Client: This site mixes exposed leucines with glutamates, lysine and arginine, mostly on helices. How does a nanobody cover the greasy patches while accommodating the charges beside them? The target is a tetracycline repressor-like C-terminal domain-containing protein from Eubacteriales.

Target sequence: MSSFEQAPGKEQGARLLELLLQSLEQWQKVSSRPDAVACAAFLHGQIYGLATALRLFFPGPGNLGEQAALALRPLLTQHHCDCAPANKKGDL

Starting nanobody: QVQLQESGGGLVQAGGSLRLSCAASGSISGRNITTWYRQAPGKQREWVATMTSDGYTEYASSVEGRFTLSRDNAKNTVYLQMNSLKPEDTAVYYCNLFYRGREYWGQGTQVTVSS

Predicted structure:
Amino acid sequence: MSSFEQAPGKEQGARLLELLLQSLEQWQKVSSRPDAVACAAFLHGQIYGLATALRLFFPGPGNLGEQAALALRPLLTQHHCDCAPANKKGDL
Amino acid sequence: QVQLQESGGGLVQAGGSLRLSCAASGSISGRNITTWYRQAPGKQREWVATMTSDGYTEYASSVEGRFTLSRDNAKNTVYLQMNSLKPEDTAVYYCNLFYRGREYWGQGTQVTVSS
């Protein structure tokens, strides 16, 4: 009986985390520019989407999902987002 | 390529303190994540603590309040200050660095806490 089920490997997860970190770096470069509002909004959405995927596939203490959540804290503390449900703005 | 070197392990009495170092060689510029793990004999490796390059930290519940991460950017070194050590903290401690899509591992440093 095969017990093997394939989920994204740690190597693929590492690539997603790197994309998250790159997106966050770019977001920080453009987030204060008045002429880059659309770019900042796109990067913000990409960062949250990548973090959500990493938490889904790599849950648990110290795993890539928790690393992603910790890495995006500067965005949460520096930026207020109205994308969250009405009672929990800025939450992931 | 980045190389990691752990140091600071040793033998210490219960209640004592040690400071582990994880020094990275090579150029580190930009976002990175440093994680400490430990593995006791006959047990699975367990997560201990994580620090982002921005300084945000998180700790396993078994060590929170006793262990503290810090870093020295000039030396490319992350420290794990371990206070109030207990015999159950005895393990080989491993440093892991996530940087630019790659993981780097040190060879480990032994920590032994005697009663």

Consultant: Burying hydrocarbon is generally favorable, while burying an unpartnered charge is costly, so shape and polarity both matter. All structures here, and all verdicts on whether binding rises, falls or holds, are computed rather than measured. Numbering is sequential along each chain and follows no antibody scheme. Every swap is in the nanobody, and each candidate is compared with its parent, the best design so far.

Client: What about phenylalanine in place of Arg31 in CDR1, with leucine in place of Gly101 in CDR3?

Consultant: The modelled interaction gets far weaker. In the parent, Arg31 lies against target Leu21 and Leu24 and hydrogen-bonds to Gln28, while Gly101 makes a backbone hydrogen bond to target Glu18. The candidate has no reliable pose, so neither swap can be singled out.

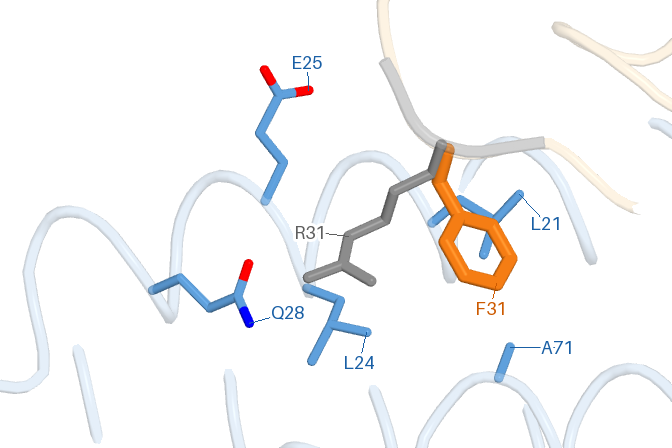
Phenylalanine (orange) replaces Arg31 (gray), overlaid on the parent's pose near target Leu21, Leu24 and Gln28 (blue). Dashes in these pictures mark polar contacts in a single prediction; only those that persist from model to model count as bonds in the text.

Client: And tyrosine in place of Arg31, with arginine in place of Thr57 in CDR2?

Consultant: That pair is predicted to be very harmful. Thr57 only grazes target Leu70 and Arg73. An arginine there might be repelled by Arg73, but with no trustworthy placement that is conjecture. The starting design remains the parent.

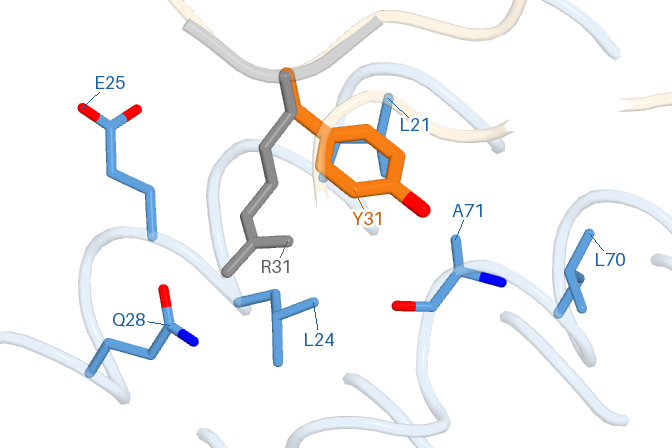
Tyrosine replaces Arg31, overlaid on the parent's pose beside target Leu21, Leu24 and Gln28.

Client: What happens with glutamine in place of Asp54 and isoleucine in place of Tyr56, both in CDR2?

Consultant: The modelled interaction gets stronger, and both swaps carry forward. Asp54 hardly reaches target Pro74, whereas the longer, neutral glutamine hydrogen-bonds to target Gln28. Ile56 covers target Leu70, Arg73 and Pro74 as tyrosine does, suggesting that this patch needs no ring. Binder Arg31 also shifts, leaving target Leu24 and Gln28 to touch Gln22 and form salt bridges with Glu18 and Glu25. Any of these changes could contribute.

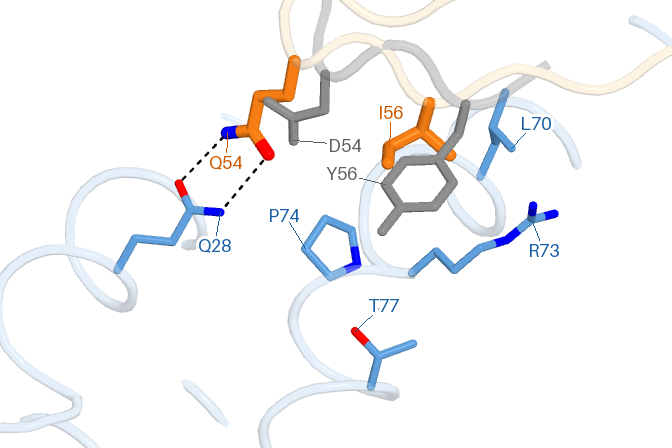
Isoleucine replaces Tyr56 and glutamine replaces Asp54, with target Gln28, Leu70, Arg73 and Pro74.

Client: How about leucine in place of Ile56, with tryptophan in place of Phe98 in CDR3?

Consultant: Predicted binding drops sharply. Phe98 nestles among target Ala14, Leu17, Glu18 and Leu21, where a double ring may be too bulky. Leucine also moves the branch point at position 56, and there is no dependable pose to separate the effects.

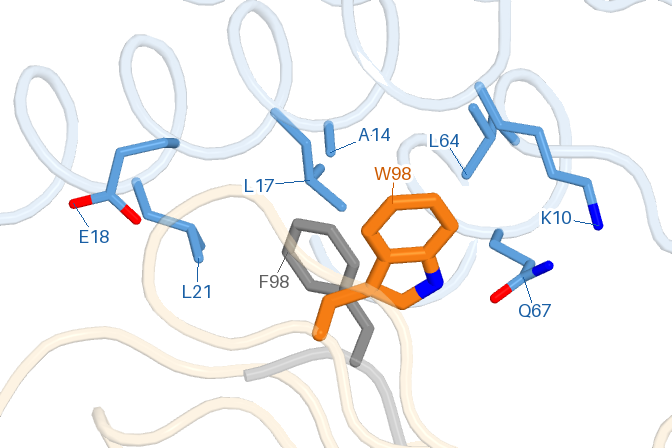
Tryptophan replaces Phe98 among target Ala14, Leu17, Glu18 and Leu21.

Client: What of leucine in place of Arg31, with aspartate in place of Glu58 in CDR2?

Consultant: Together they are predicted to be helpful, and this candidate becomes the parent. Leu31 gives up arginine's salt bridges but rests on target Leu21, Leu24 and Glu25, with a backbone hydrogen bond to Glu25. Asp58 keeps glutamate's contact with target Leu70 without its close approach to target Glu66. Better hydrophobic matching and less charge repulsion are both plausible reasons.

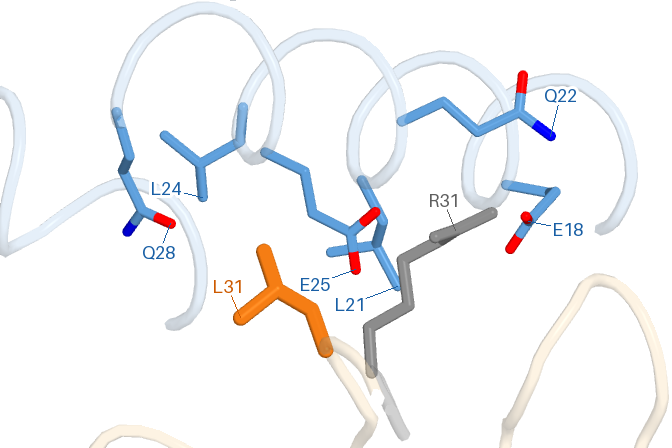
Leucine replaces Arg31 beside target Leu21, Leu24 and Glu25.

Client: And methionine in place of Ile33 in CDR1, with tyrosine in place of Phe98?

Consultant: The modelled interaction becomes much weaker, with no credible pose. Ile33 sits against target Leu17 and Gln67, and Phe98 shares that leucine. Methionine adds flexibility and tyrosine adds a hydroxyl that may be costly to bury, so either could disturb this region.

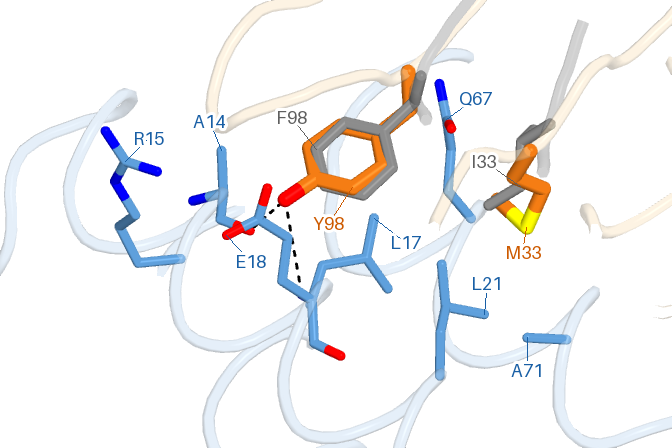
Tyrosine replaces Phe98 and methionine replaces Ile33, near target Leu17, Glu18, Leu21 and Gln67.

Client: Within CDR2, what about alanine in place of Thr52 and arginine in place of Gln54?

Consultant: These are predicted to be very harmful. Thr52 contacts target Leu70 and Ala71, while Gln54 bonds to target Gln28 and leans on Pro74. Alanine would offer less packing surface, and arginine brings length and charge, though the candidate's placement is too uncertain to confirm either cause.

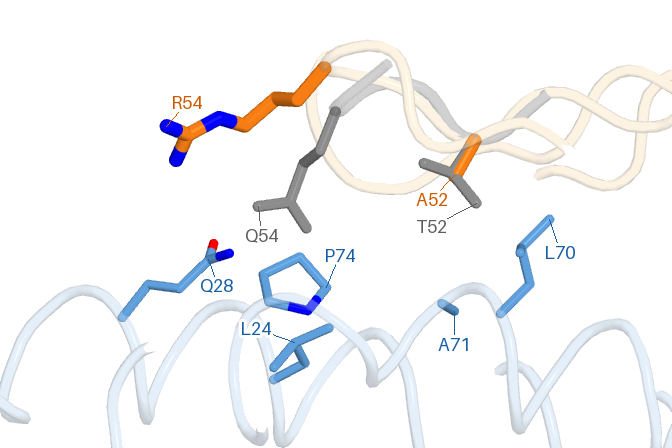
Alanine replaces Thr52 and arginine replaces Gln54, overlaid on the parent's pose with target Gln28, Leu70, Ala71 and Pro74.

Client: How does asparagine in place of Asp58 fare, with serine in place of Gly101?

Consultant: Computed binding is far weaker, and no clear pose emerges. Asparagine removes the charge from a residue touching target Leu70. Serine restricts the backbone where Gly101 bonds to target Glu18. The loop may need glycine's freedom, but this pair cannot establish that.

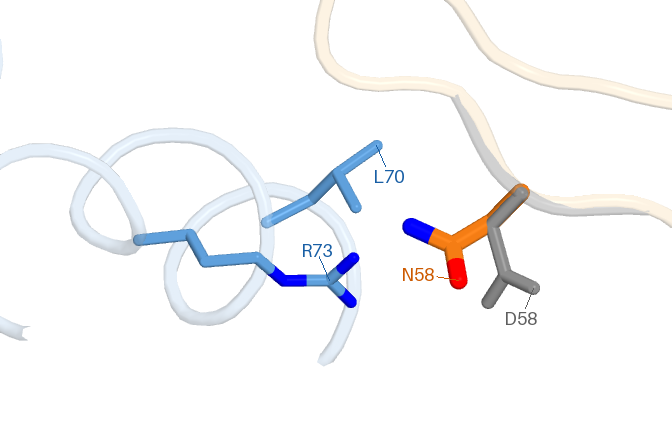
Asparagine replaces Asp58, overlaid on the parent's pose near target Leu70 and Arg73.

Client: What about aspartate in place of Gln54, with methionine in place of Phe98?

Consultant: The modelled interaction strengthens, making this the new parent. Met98 keeps target Ala14 and Leu17 and trades Glu18 and Leu21 for Leu64, perhaps because a flexible chain reaches where a ring cannot. Binder Arg100 gains a backbone hydrogen bond to target Glu18, and binder Glu103 settles against target Lys10. The restored Asp54 loses the hydrogen bond to target Gln28, so that bond appears dispensable.

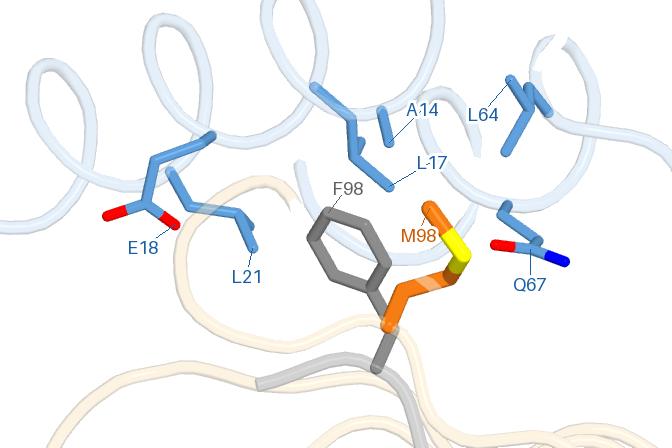
Methionine replaces Phe98 among target Ala14, Leu17 and Leu64.

Client: And leucine in place of Ile33, with glycine in place of Asp54?

Consultant: That is predicted to be very harmful. Asp54 only brushes target Gln28 and Pro74, but glycine could loosen CDR2. Leucine might fit target Leu17 and Gln67 less well than isoleucine does. Without a reliable pose, the contacts leave the cause open.

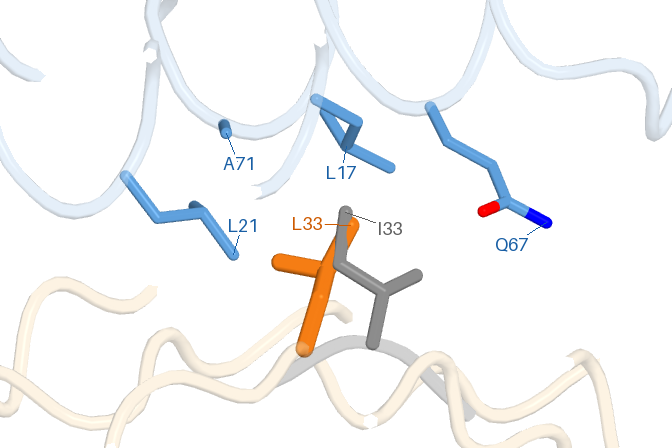
Leucine replaces Ile33 near target Leu17, Leu21, Gln67 and Ala71.

Client: What comes of phenylalanine in place of Leu31 and proline in place of Gly101?

Consultant: The modelled interaction gets weaker. Phe31 keeps target Leu21, Leu24 and Glu25 and adds Gln28, while Pro101, like glycine in this parent, makes only glancing contact. Elsewhere, binder Thr35 loses its hydrogen bond to target Gln67, binder Tyr37 switches its bond from the target's Gly62 backbone to Gln67, and binder Thr52 leaves target Ala71. That rearrangement may outweigh the added packing.

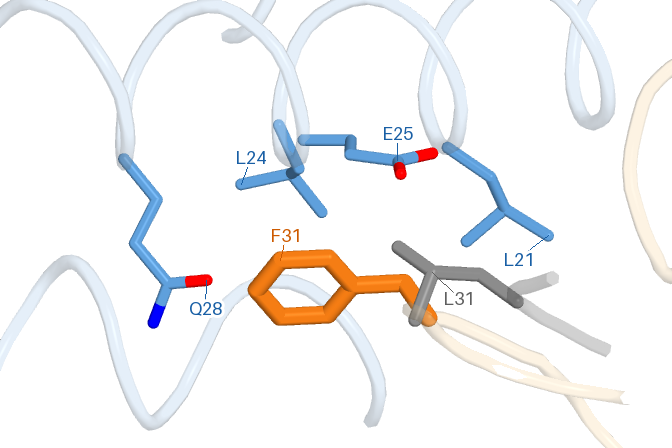
Phenylalanine replaces Leu31 beside target Leu21, Leu24, Glu25 and Gln28.

Client: How about arginine in place of Leu31, with phenylalanine in place of Met98?

Consultant: This double reversion is predicted to be harmless, leaving binding about the same, and the parent stays. Arg31 lies on target Leu21 and Leu24 and bonds to Gln28. Phe98 regains target Glu18 and Leu21 while losing Leu64, and binder Gly101 recovers its backbone bond to Glu18. This candidate differs from the start only by Ile56 and Asp58, which suggests that those two together supply much of the predicted gain.

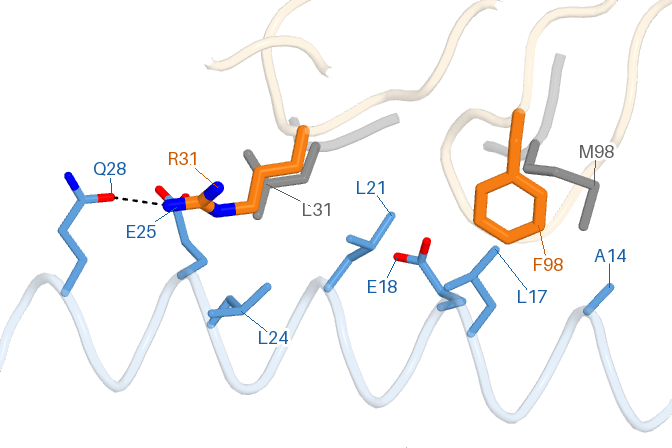
Phenylalanine replaces Met98 and arginine replaces Leu31, with target Leu17, Glu18, Leu21, Leu24 and Gln28.

Client: What about phenylalanine in place of Ile33 and leucine in place of Asp54?

Consultant: They weaken the modelled interaction. Phe33 adds target Leu21 and Ala71 to Leu17 and Gln67, but seemingly crowds its neighbors: binder Thr52 loses Ala71, Met98 loses Leu17, and Thr35 loses its bond to Gln67. Leu54 finds no lasting partner on the target.

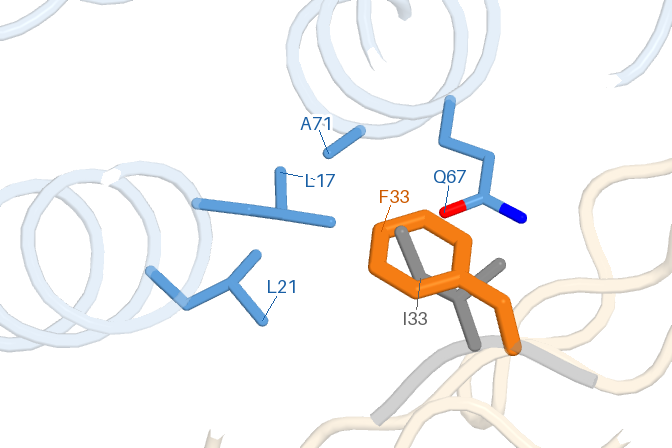
Phenylalanine replaces Ile33 among target Leu17, Leu21, Gln67 and Ala71.

Client: And alanine in place of Ile33, with leucine in place of Gly101?

Consultant: Predicted binding falls steeply, leaving no convincing pose. Alanine could open a gap over target Leu17 and Gln67. Leucine adds bulk where Gly101 skims target Glu11, Ala14, Arg15 and Glu18, a mostly charged surface. Either could be responsible.

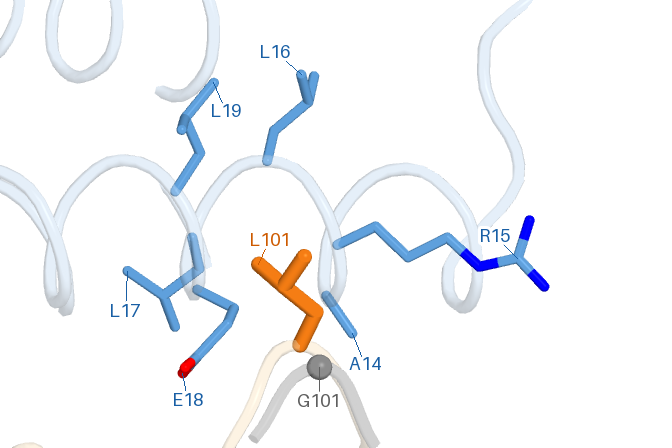
Leucine replaces Gly101, overlaid on the parent's pose near target Ala14, Arg15 and Glu18.

Client: What of isoleucine in place of Leu31, with histidine in place of Arg102 in CDR3?

Consultant: The pair is predicted to be harmful. Ile31 keeps leucine's partners and adds target Gln28, while position 102 goes from grazing target Ala14 to grazing Glu18. Binder Ile33 gains packing, but the hydrogen bonds from binder Thr35 to target Gln67 and from binder Tyr37 to target Gly62 disappear again, as Tyr37 turns to Gln67. That change may explain the loss.

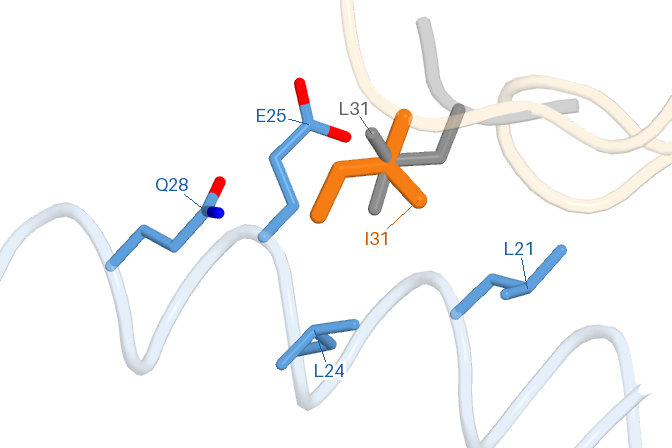
Isoleucine replaces Leu31 beside target Leu21, Leu24, Glu25 and Gln28.

Client: How do asparagine in place of Asp54 and aspartate in place of Ile56 fare?

Consultant: The modelled interaction gets far weaker. Asn54 stays peripheral, while Asp56 keeps target Leu70 and Arg73 but loses Pro74. It forms no salt bridge with Arg73, so it probably pays for shedding water with little return. Binder Thr35 and Arg100 also lose their hydrogen bonds, and Met98 leaves target Leu64.

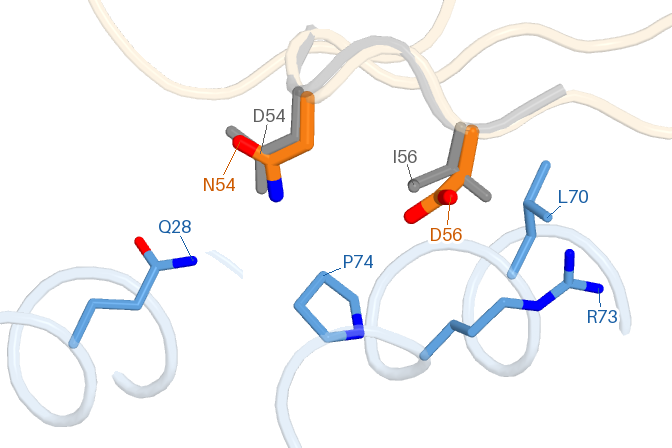
Aspartate replaces Ile56 and asparagine replaces Asp54, with target Gln28, Leu70, Arg73 and Pro74.

Client: And phenylalanine in place of Ile56, with proline in place of Gly101?

Consultant: Computed binding is weaker, so the parent stands. Phe56 covers the same target residues as isoleucine, and Pro101 scarcely meets target Glu18. Binder Leu31 gains a backbone bond to target Glu25, but binder Thr35 loses target Gln67, Tyr37 shifts from target Gly62 to Gln67, and Met98 loses target Leu64. Either the ring or proline's rigidity could be nudging the interface.

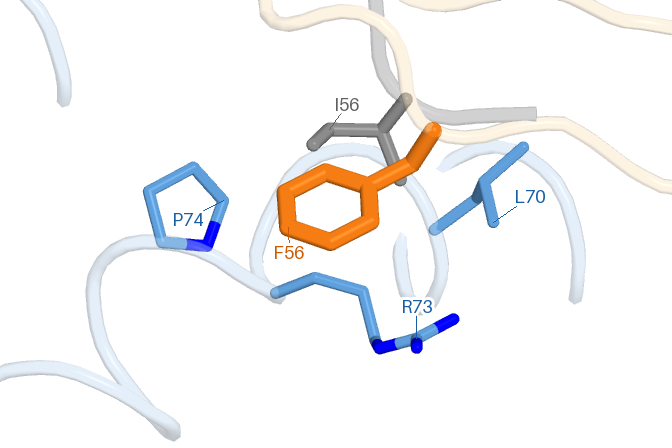
Phenylalanine replaces Ile56 against target Leu70, Arg73 and Pro74.

Client: Which design comes out best overall?

Consultant: The one with leucine in place of Arg31, isoleucine in place of Tyr56, aspartate in place of Glu58 and methionine in place of Phe98. Its modelled interaction is far stronger than the starting design's, and its interface is predicted with confidence.

Final sequence: QVQLQESGGGLVQAGGSLRLSCAASGSISGLNITTWYRQAPGKQREWVATMTSDGITDYASSVEGRFTLSRDNAKNTVYLQMNSLKPEDTAVYYCNLMYRGREYWGQGTQVTVSS

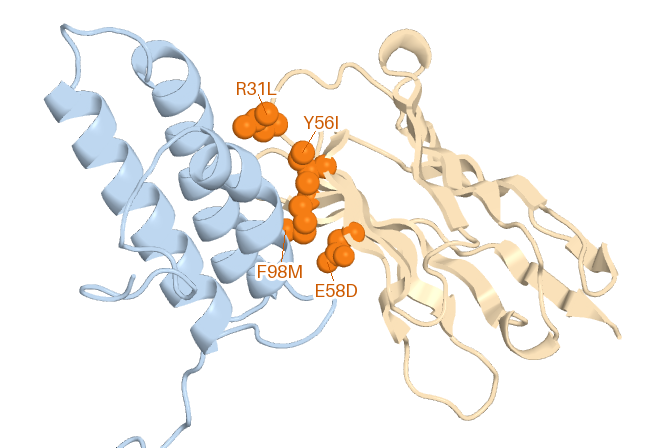
The whole final complex shows the target in pale blue and the binder in pale orange, with side chains that differ from the start as orange spheres.

Client: So what does this target want from a binder?

Consultant: The predictions favor moderately sized hydrophobic side chains over its leucines, though paired swaps make single-position rules tentative. In CDR2, they favor Ile56 on target Leu70, Arg73 and Pro74, with binder Thr50, Thr52 and the short, acidic Asp58 also meeting Leu70. On the target's Ala14 to Glu25 stretch, they favor binder Leu31, Ile33 and Met98, although Arg31 with Phe98 does about as well.

Around that packing, the favored design keeps hydrogen bonds from binder Thr35 to target Gln67, from binder Tyr37 to the target's Gly62 backbone, and from the binder's Arg100 backbone to target Glu18. Framework Trp47 covers target Pro61 and Gly62, and binder Glu103 forms a salt bridge with target Lys10.

The predictions argue against a negative charge at binder position 56, rings larger than phenylalanine at 98, and aromatics at 31. Every candidate replacing Ile33 or Gly101 also fares worse, so both are best kept. Extra packing is not favored when it comes at the expense of the Thr35 hydrogen bond.